# Mutating a minibinder against a bacterial response regulator

The binder covers a patch of a bacterial response regulator where methionines and leucines lie among acidic side chains, beside a loop containing prolines and a tryptophan.

Target sequence: MDGFIHVRLDKSTLMIEPKLPDMPPSVLLVEDEPALREMITMLLEDLGAAVTALATADEGIAMLRLQPWSLVITDVRTPGVSTGLNLAWIARKELPDTDVIVSSGYHPEMSEALPQGIHFLQKPWPLERFIECVKPYLMQDVDQRPAA

Starting binder, 93 residues: DRNRRFRRSARRAVRLLRRYFRRHRHNASPRSAYSFLRRLLALFFREFPDDFDDDSFPDDDDAFSRFRFLYLLLRNNSPDDFDPRAVLRFLLA

Computed backbone of the complex, before any changes:
Amino acid sequence: MDGFIHVRLDKSTLMIEPKLPDMPPSVLLVEDEPALREMITMLLEDLGAAVTALATADEGIAMLRLQPWSLVITDVRTPGVSTGLNLAWIARKELPDTDVIVSSGYHPEMSEALPQGIHFLQKPWPLERFIECVKPYLMQDVDQRPAA
Amino acid sequence: DRNRRFRRSARRAVRLLRRYFRRHRHNASPRSAYSFLRRLLALFFREFPDDFDDDSFPDDDDAFSRFRFLYLLLRNNSPDDFDPRAVLRFLLA
């Protein structure tokens, strides 16, 4: 029974001991196109996320280790040495509680090279499809997360 | 159902544009504003590709017509030709 921590229906009896304030979900975003990077950042902030937005997977790998992350969203191909696939594999190995979305313009068969449990989002995606894809990963209710 | 999705997406697009111009009120370059707007409109019309036609639309035609006109205008012209504040005013009228 998971109901003793499920508090939404009756706040007066269930919100007894939050020792720390709820922190917004932290998102690491890697997107090399500046306009799209800023647009995605704004969409994620509208959904309540704290966003760290970077242009390259190399920068993303460096940032992975500096704090915990709720969600990583990355392009596959960015300038530099590392790819978004390298970032996704490292995140899966080193941060098992972190969800990962890989966004790519390649054919869906590219998704078969991803680690297990990584969600693939094919570019170009309509604005509303992006929101529908990421929204469950920013909520704490795991029953609403899509299958990878 | 299509009209409901269109209105939702249009409202979101307008909100994003307002945030962009608020954040960049004092330092937005025409090229940066053009790039953001062009990307936003491209993603919007990815959802509604048939709406580039000249056919009549439901009660929300005015908002769609302004988005469509602006996308075509930006696709066919230099970004240096546009005042970002005028673009925002046009979209929100």

Every structure and outcome here comes from computational prediction, with nothing measured in an assay. Each variant is compared with the baseline, the best design so far. Mutations are always in the binder.

## Tyr20 to Glu, Arg39 to Tyr

Would these mutations make the binder hold on more firmly?

Result: No, it is predicted to hold far less firmly.

Tyr20, in helix 1, rested against target Glu38 and Met42. Arg39, in helix 2, formed a salt bridge with target Glu33. The variant has no reliable docked position. Adding negative charge and removing positive charge plausibly both clash with this acidic surface.

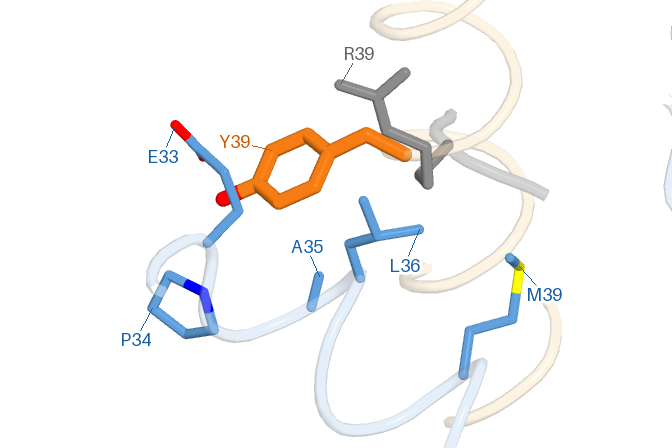
Arg39 to Tyr near target Glu33, Leu36 and Met39, with the old side chain gray, the new one orange and target residues blue. In every panel, a dashed line is a polar contact in that particular model; only those that persist from model to model count as bonds in the text.

## Leu16 to Val, Leu43 to Ala

Is this pair likely to hurt the interaction?

Result: No, it is predicted to help, and becomes the baseline.

In helix 1, Val16 still touches target Met42 and Leu43 but gives up Leu127. In helix 2, the binder's Leu43 lay against target Trp125; Ala43 instead meets target Leu127 and forms a backbone-to-backbone hydrogen bond with it. Smaller side chains may let the helices settle closer, though neither mutation can be credited alone.

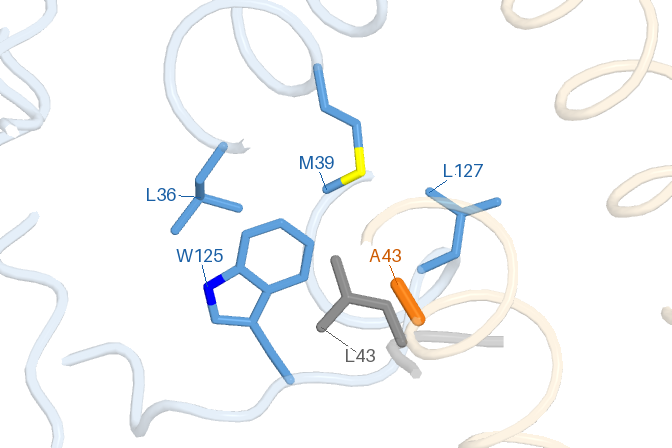
Leu43 to Ala near target Trp125 and Leu127.

## Phe36 to Asn, Arg46 to Phe

If both are introduced, does binding go down?

Result: Yes, predicted binding drops sharply.

Both sit in helix 2. Phe36 covered target Glu38, Met39 and Met42, whereas Asn36 reaches only Ala35. Arg46 lay along target Pro124 to Pro126 and hydrogen-bonded to the Trp125 backbone; Phe46 touches only Leu127. The binder shifts, probably because two anchors go together.

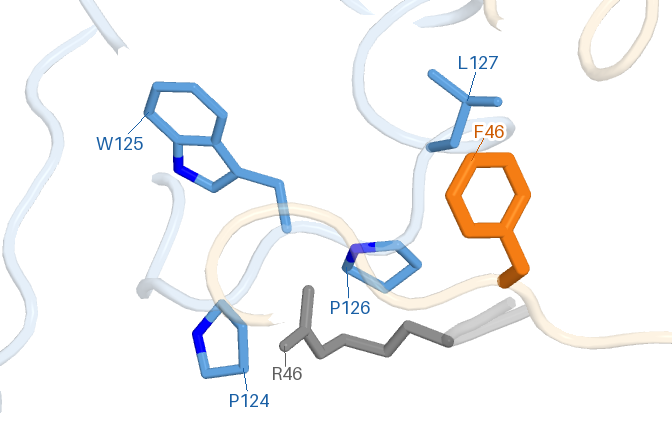
Arg46 to Phe near target Pro124, Trp125, Pro126 and Leu127.

## Arg5 to Trp, Arg12 to Val

Are these mutations favourable or unfavourable for binding?

Result: Strongly unfavourable, in the prediction.

In helix 1, Arg5 had no stable contact, and Trp5 now meets target Glu128 and Glu132. Val12 keeps Arg12's contact with target Ile131 but loses its salt bridges to Asp46 and Glu128, the likelier source of harm.

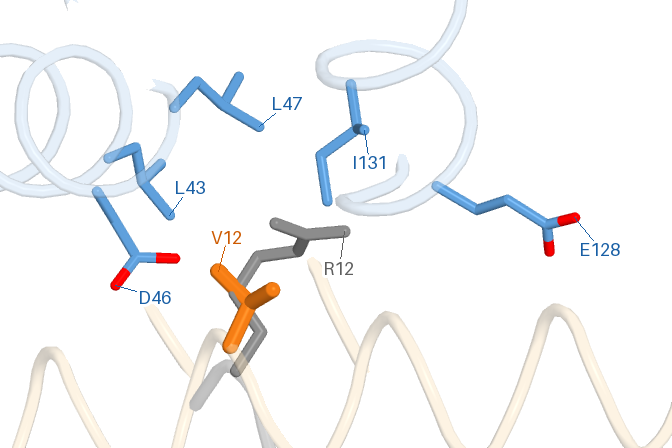
Arg12 to Val near target Asp46, Glu128 and Ile131.

## Arg5 to Asn, Arg12 to Gln

Would this polar pair give a firmer hold?

Result: No, the modelled hold is far weaker.

Asn5 makes no lasting contact. Gln12 touches target Ile131 but forms neither salt bridge, and a new one from binder Arg8 to target Glu128 does not compensate. Together with the previous variant, this suggests that position 12 needs its charge.

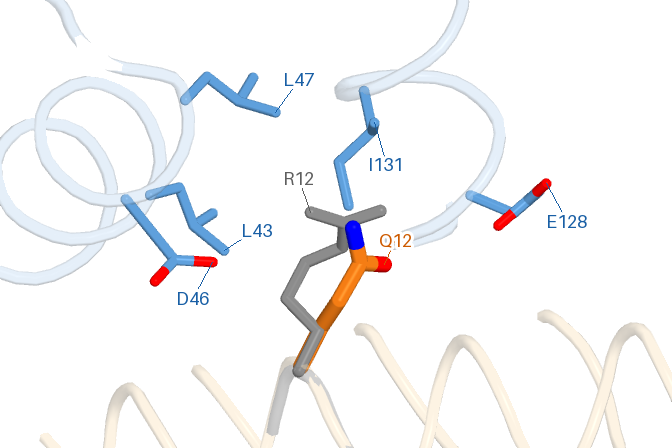
Arg12 to Gln near target Asp46, Glu128 and Ile131.

## Ala43 to Ser, Phe44 to Tyr

Are two added hydroxyls likely to hurt the interaction?

Result: Yes, they are expected to hurt it badly.

Ser43 adds hydrogen bonds to the target backbone at Trp125 and Leu127, but both helix 2 positions lose their packing against Leu127. Polar groups may suit this greasy spot poorly, even when one finds partners.

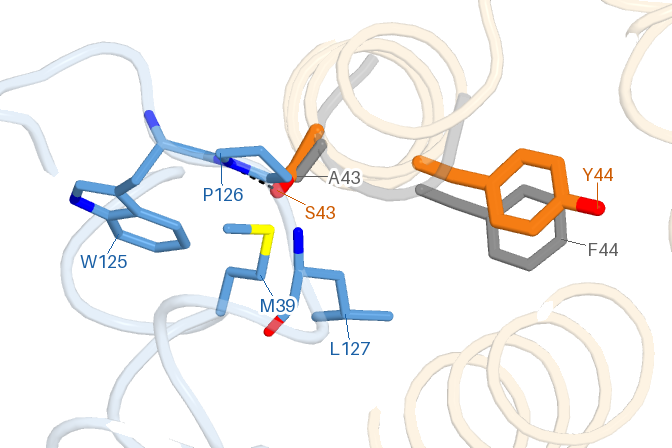
Ala43 to Ser and Phe44 to Tyr near target Trp125, Pro126 and Leu127.

## Arg15 to Gln, Arg23 to Phe

With these mutations, does binding go down?

Result: Yes, computed binding falls steeply.

These helix 1 arginines paired with target Asp46 and Glu45 respectively, and Arg23 also touched Met42. Neither replacement can form a salt bridge, which may explain why no convincing complex emerges.

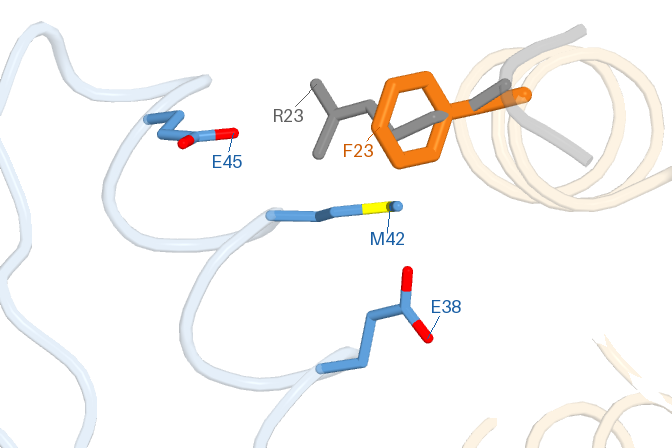
Arg23 to Phe near target Glu38, Met42 and Glu45, with the variant laid onto the baseline pose.

## Ser9 to Arg

Is this mutation favourable or unfavourable?

Result: It is predicted to be highly unfavourable.

Ser9, in helix 1, hydrogen-bonded to target Glu128. Arg9 merely grazes target Leu127, while binder Arg12 loses target Glu128 and binder Phe44 loses target Leu127. Despite its complementary charge, arginine seems too large here.

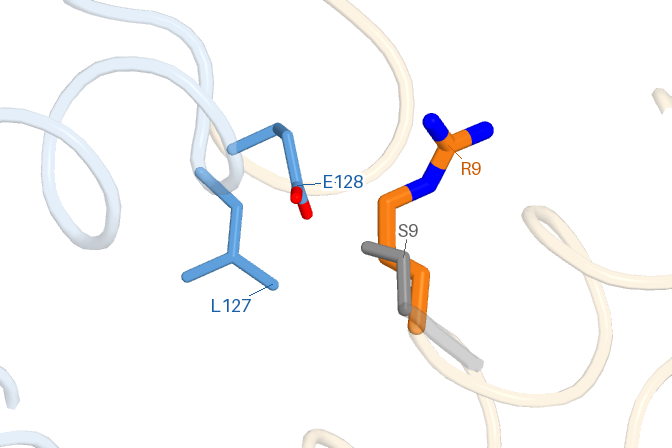
Ser9 to Arg near target Leu127 and Glu128.

## Arg23 to Phe, Phe44 to Lys

Would the binder grip more firmly with this pair?

Result: No, its predicted grip is much weaker.

The arginine that paired with target Glu45 goes, and a charged lysine replaces the ring against target Leu127. No dependable pose remains, and either change could be responsible.

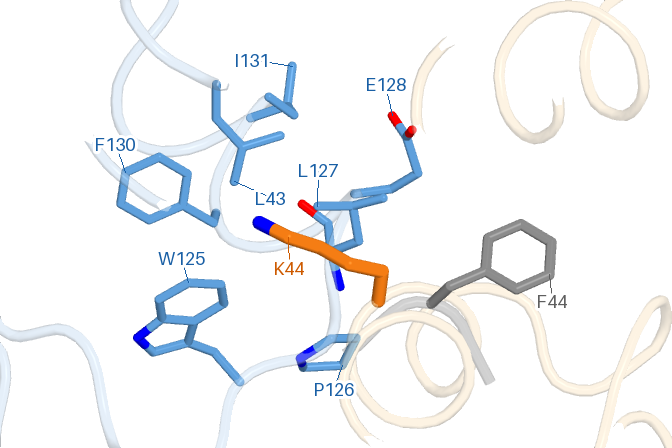
Phe44 to Lys near target Trp125, Leu127 and Ile131, with the variant laid onto the baseline pose.

## Glu47 to Lys

Is this charge reversal likely to hurt?

Result: Yes, the predicted interaction weakens.

Glu47, in helix 2, leaned on target Pro126, while Lys47 finds no consistent partner. Binder Arg12 also loses target Glu128 and comes near the like-charged Lys135. Extra positive charge apparently needs the right placement.

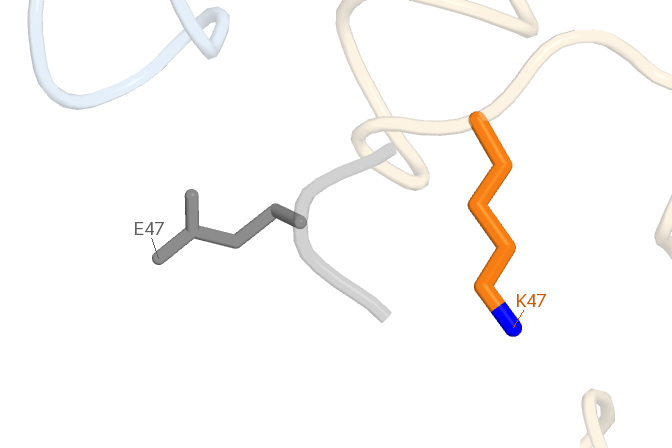
Glu47 to Lys, with the old binder laid onto the new pose and no target residue close enough to draw.

## Arg15 to Tyr

If tyrosine goes here, does binding drop?

Result: Yes, modelled binding drops a long way.

Tyr15 touches target Asp46 but cannot keep the salt bridge. Binder Arg12 loses its bridge to that aspartate too, although binder Arg19 gains one. Arg15 seems to help organise this charge network.

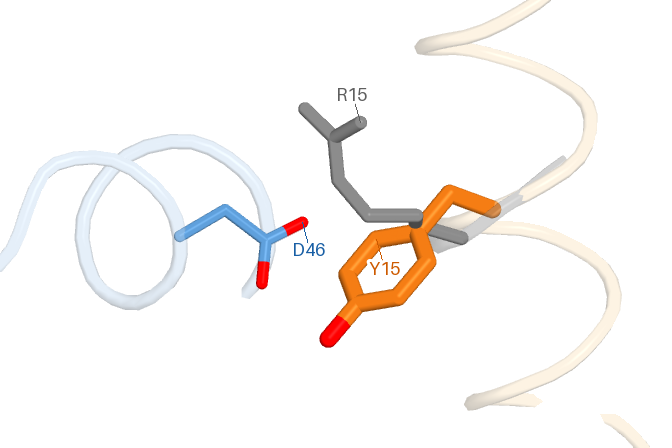
Arg15 to Tyr near target Asp46.

## Arg5 to Met, Phe44 to Leu

Is this pair favourable or unfavourable?

Result: Neither; it looks neutral in the prediction, so the baseline stays.

Met5 gains contact with target Glu128, while Leu44 only brushes target Leu127. Binder Arg12 loses its bridge to target Glu128, so that loss alone need not be costly. Gains and losses may cancel, or position 44 may tolerate another nonpolar residue.

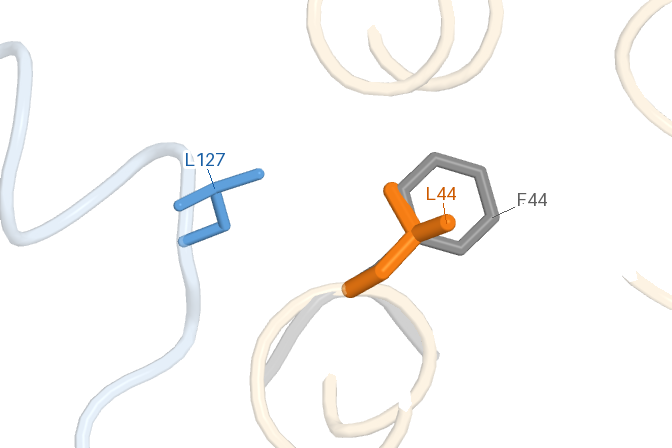
Phe44 to Leu near target Leu127.

## Asp51 to Leu

Would this mutation give a firmer hold?

Result: Yes, a firmer hold is predicted, and Leu51 joins the baseline.

Neither residue at this loop position makes stable contact with the target, so the contacts do not explain the gain.

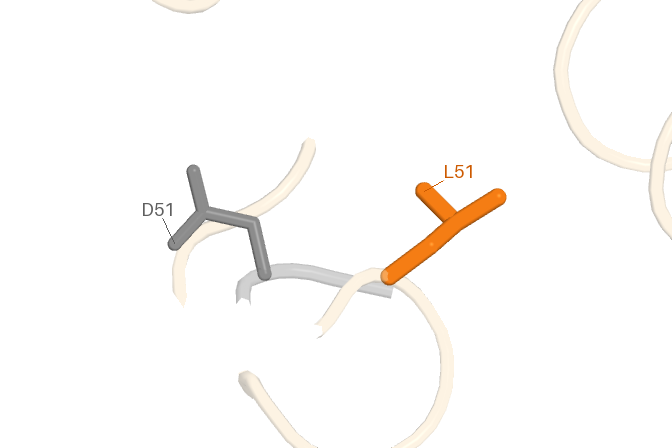
Asp51 to Leu, with no target residue close enough to draw.

## Val16 to Ile, Ala43 to Leu

Are these larger side chains likely to hurt?

Result: Yes, they are expected to weaken the interaction.

Ile16 touches target Met42 and Leu43, as valine did. The binder's restored Leu43 meets target Met39 and Trp125 but loses the backbone hydrogen bond to Leu127. This fits the idea that bulk holds helix 2 away from the target.

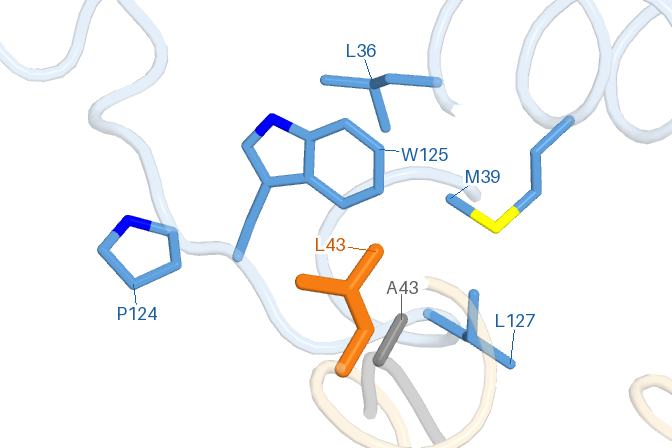
Ala43 to Leu near target Met39, Trp125 and Leu127.

## Ser35 to Tyr, Glu47 to Asp

With both in place, does binding go down?

Result: No, predicted binding goes up, and both are carried forward.

In helix 2, Tyr35 only skims target Ala35, as serine did. Asp47 keeps target Pro126 and adds hydrogen bonds to the backbone of Leu127 and Glu128. These may outweigh repulsion from the Glu128 side chain, though neither mutation is tested alone.

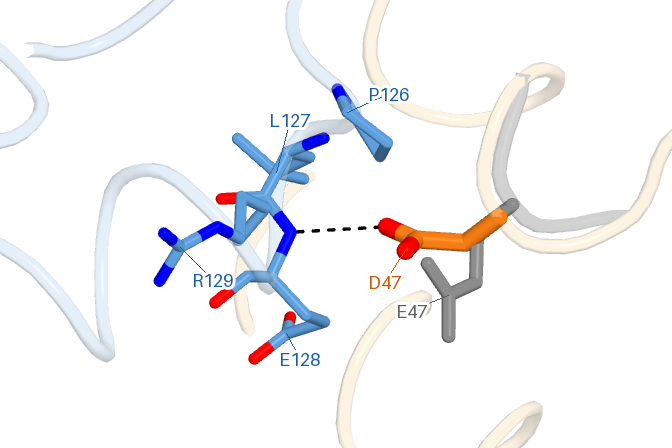
Glu47 to Asp near target Pro126, Leu127 and Glu128.

## What this target wants from a binder

The best design carries Val16, Tyr35, Ala43, Asp47 and Leu51. It is predicted to bind far better than the start, with a confidently modelled interface.

Final binder: DRNRRFRRSARRAVRVLRRYFRRHRHNASPRSAYYFLRRLLAAFFRDFPDLFDDDSFPDDDDAFSRFRFLYLLLRNNSPDDFDPRAVLRFLLA

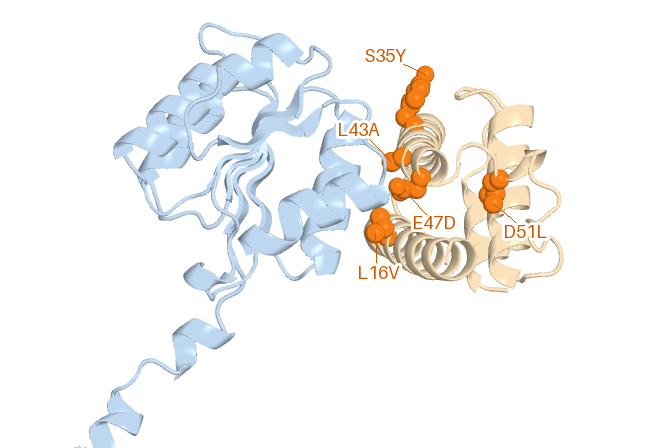
The final complex, with the target pale blue, the binder pale orange and side chains that differ from the start as orange spheres.

The predictions favour binder arginines at 12, 15, 23 and 39, facing target Asp46, Glu128, Glu45 and Glu33. The evidence is most direct for Arg15, since the others changed only in pairs. Binder Val16, Tyr20, Phe36 and Leu40 supply nonpolar cover for the target's Met39 and Met42.

Along target Pro124 to Glu128, the predictions favour a close fit: small Ser9 and Ala43, a nonpolar residue at 44, and Arg46 and Asp47 hydrogen-bonding to the target backbone. They disfavour removing the interface arginines, arginine at 9, lysine at 47, and the pairs that put bulk at 43 or polar groups at 43 and 44.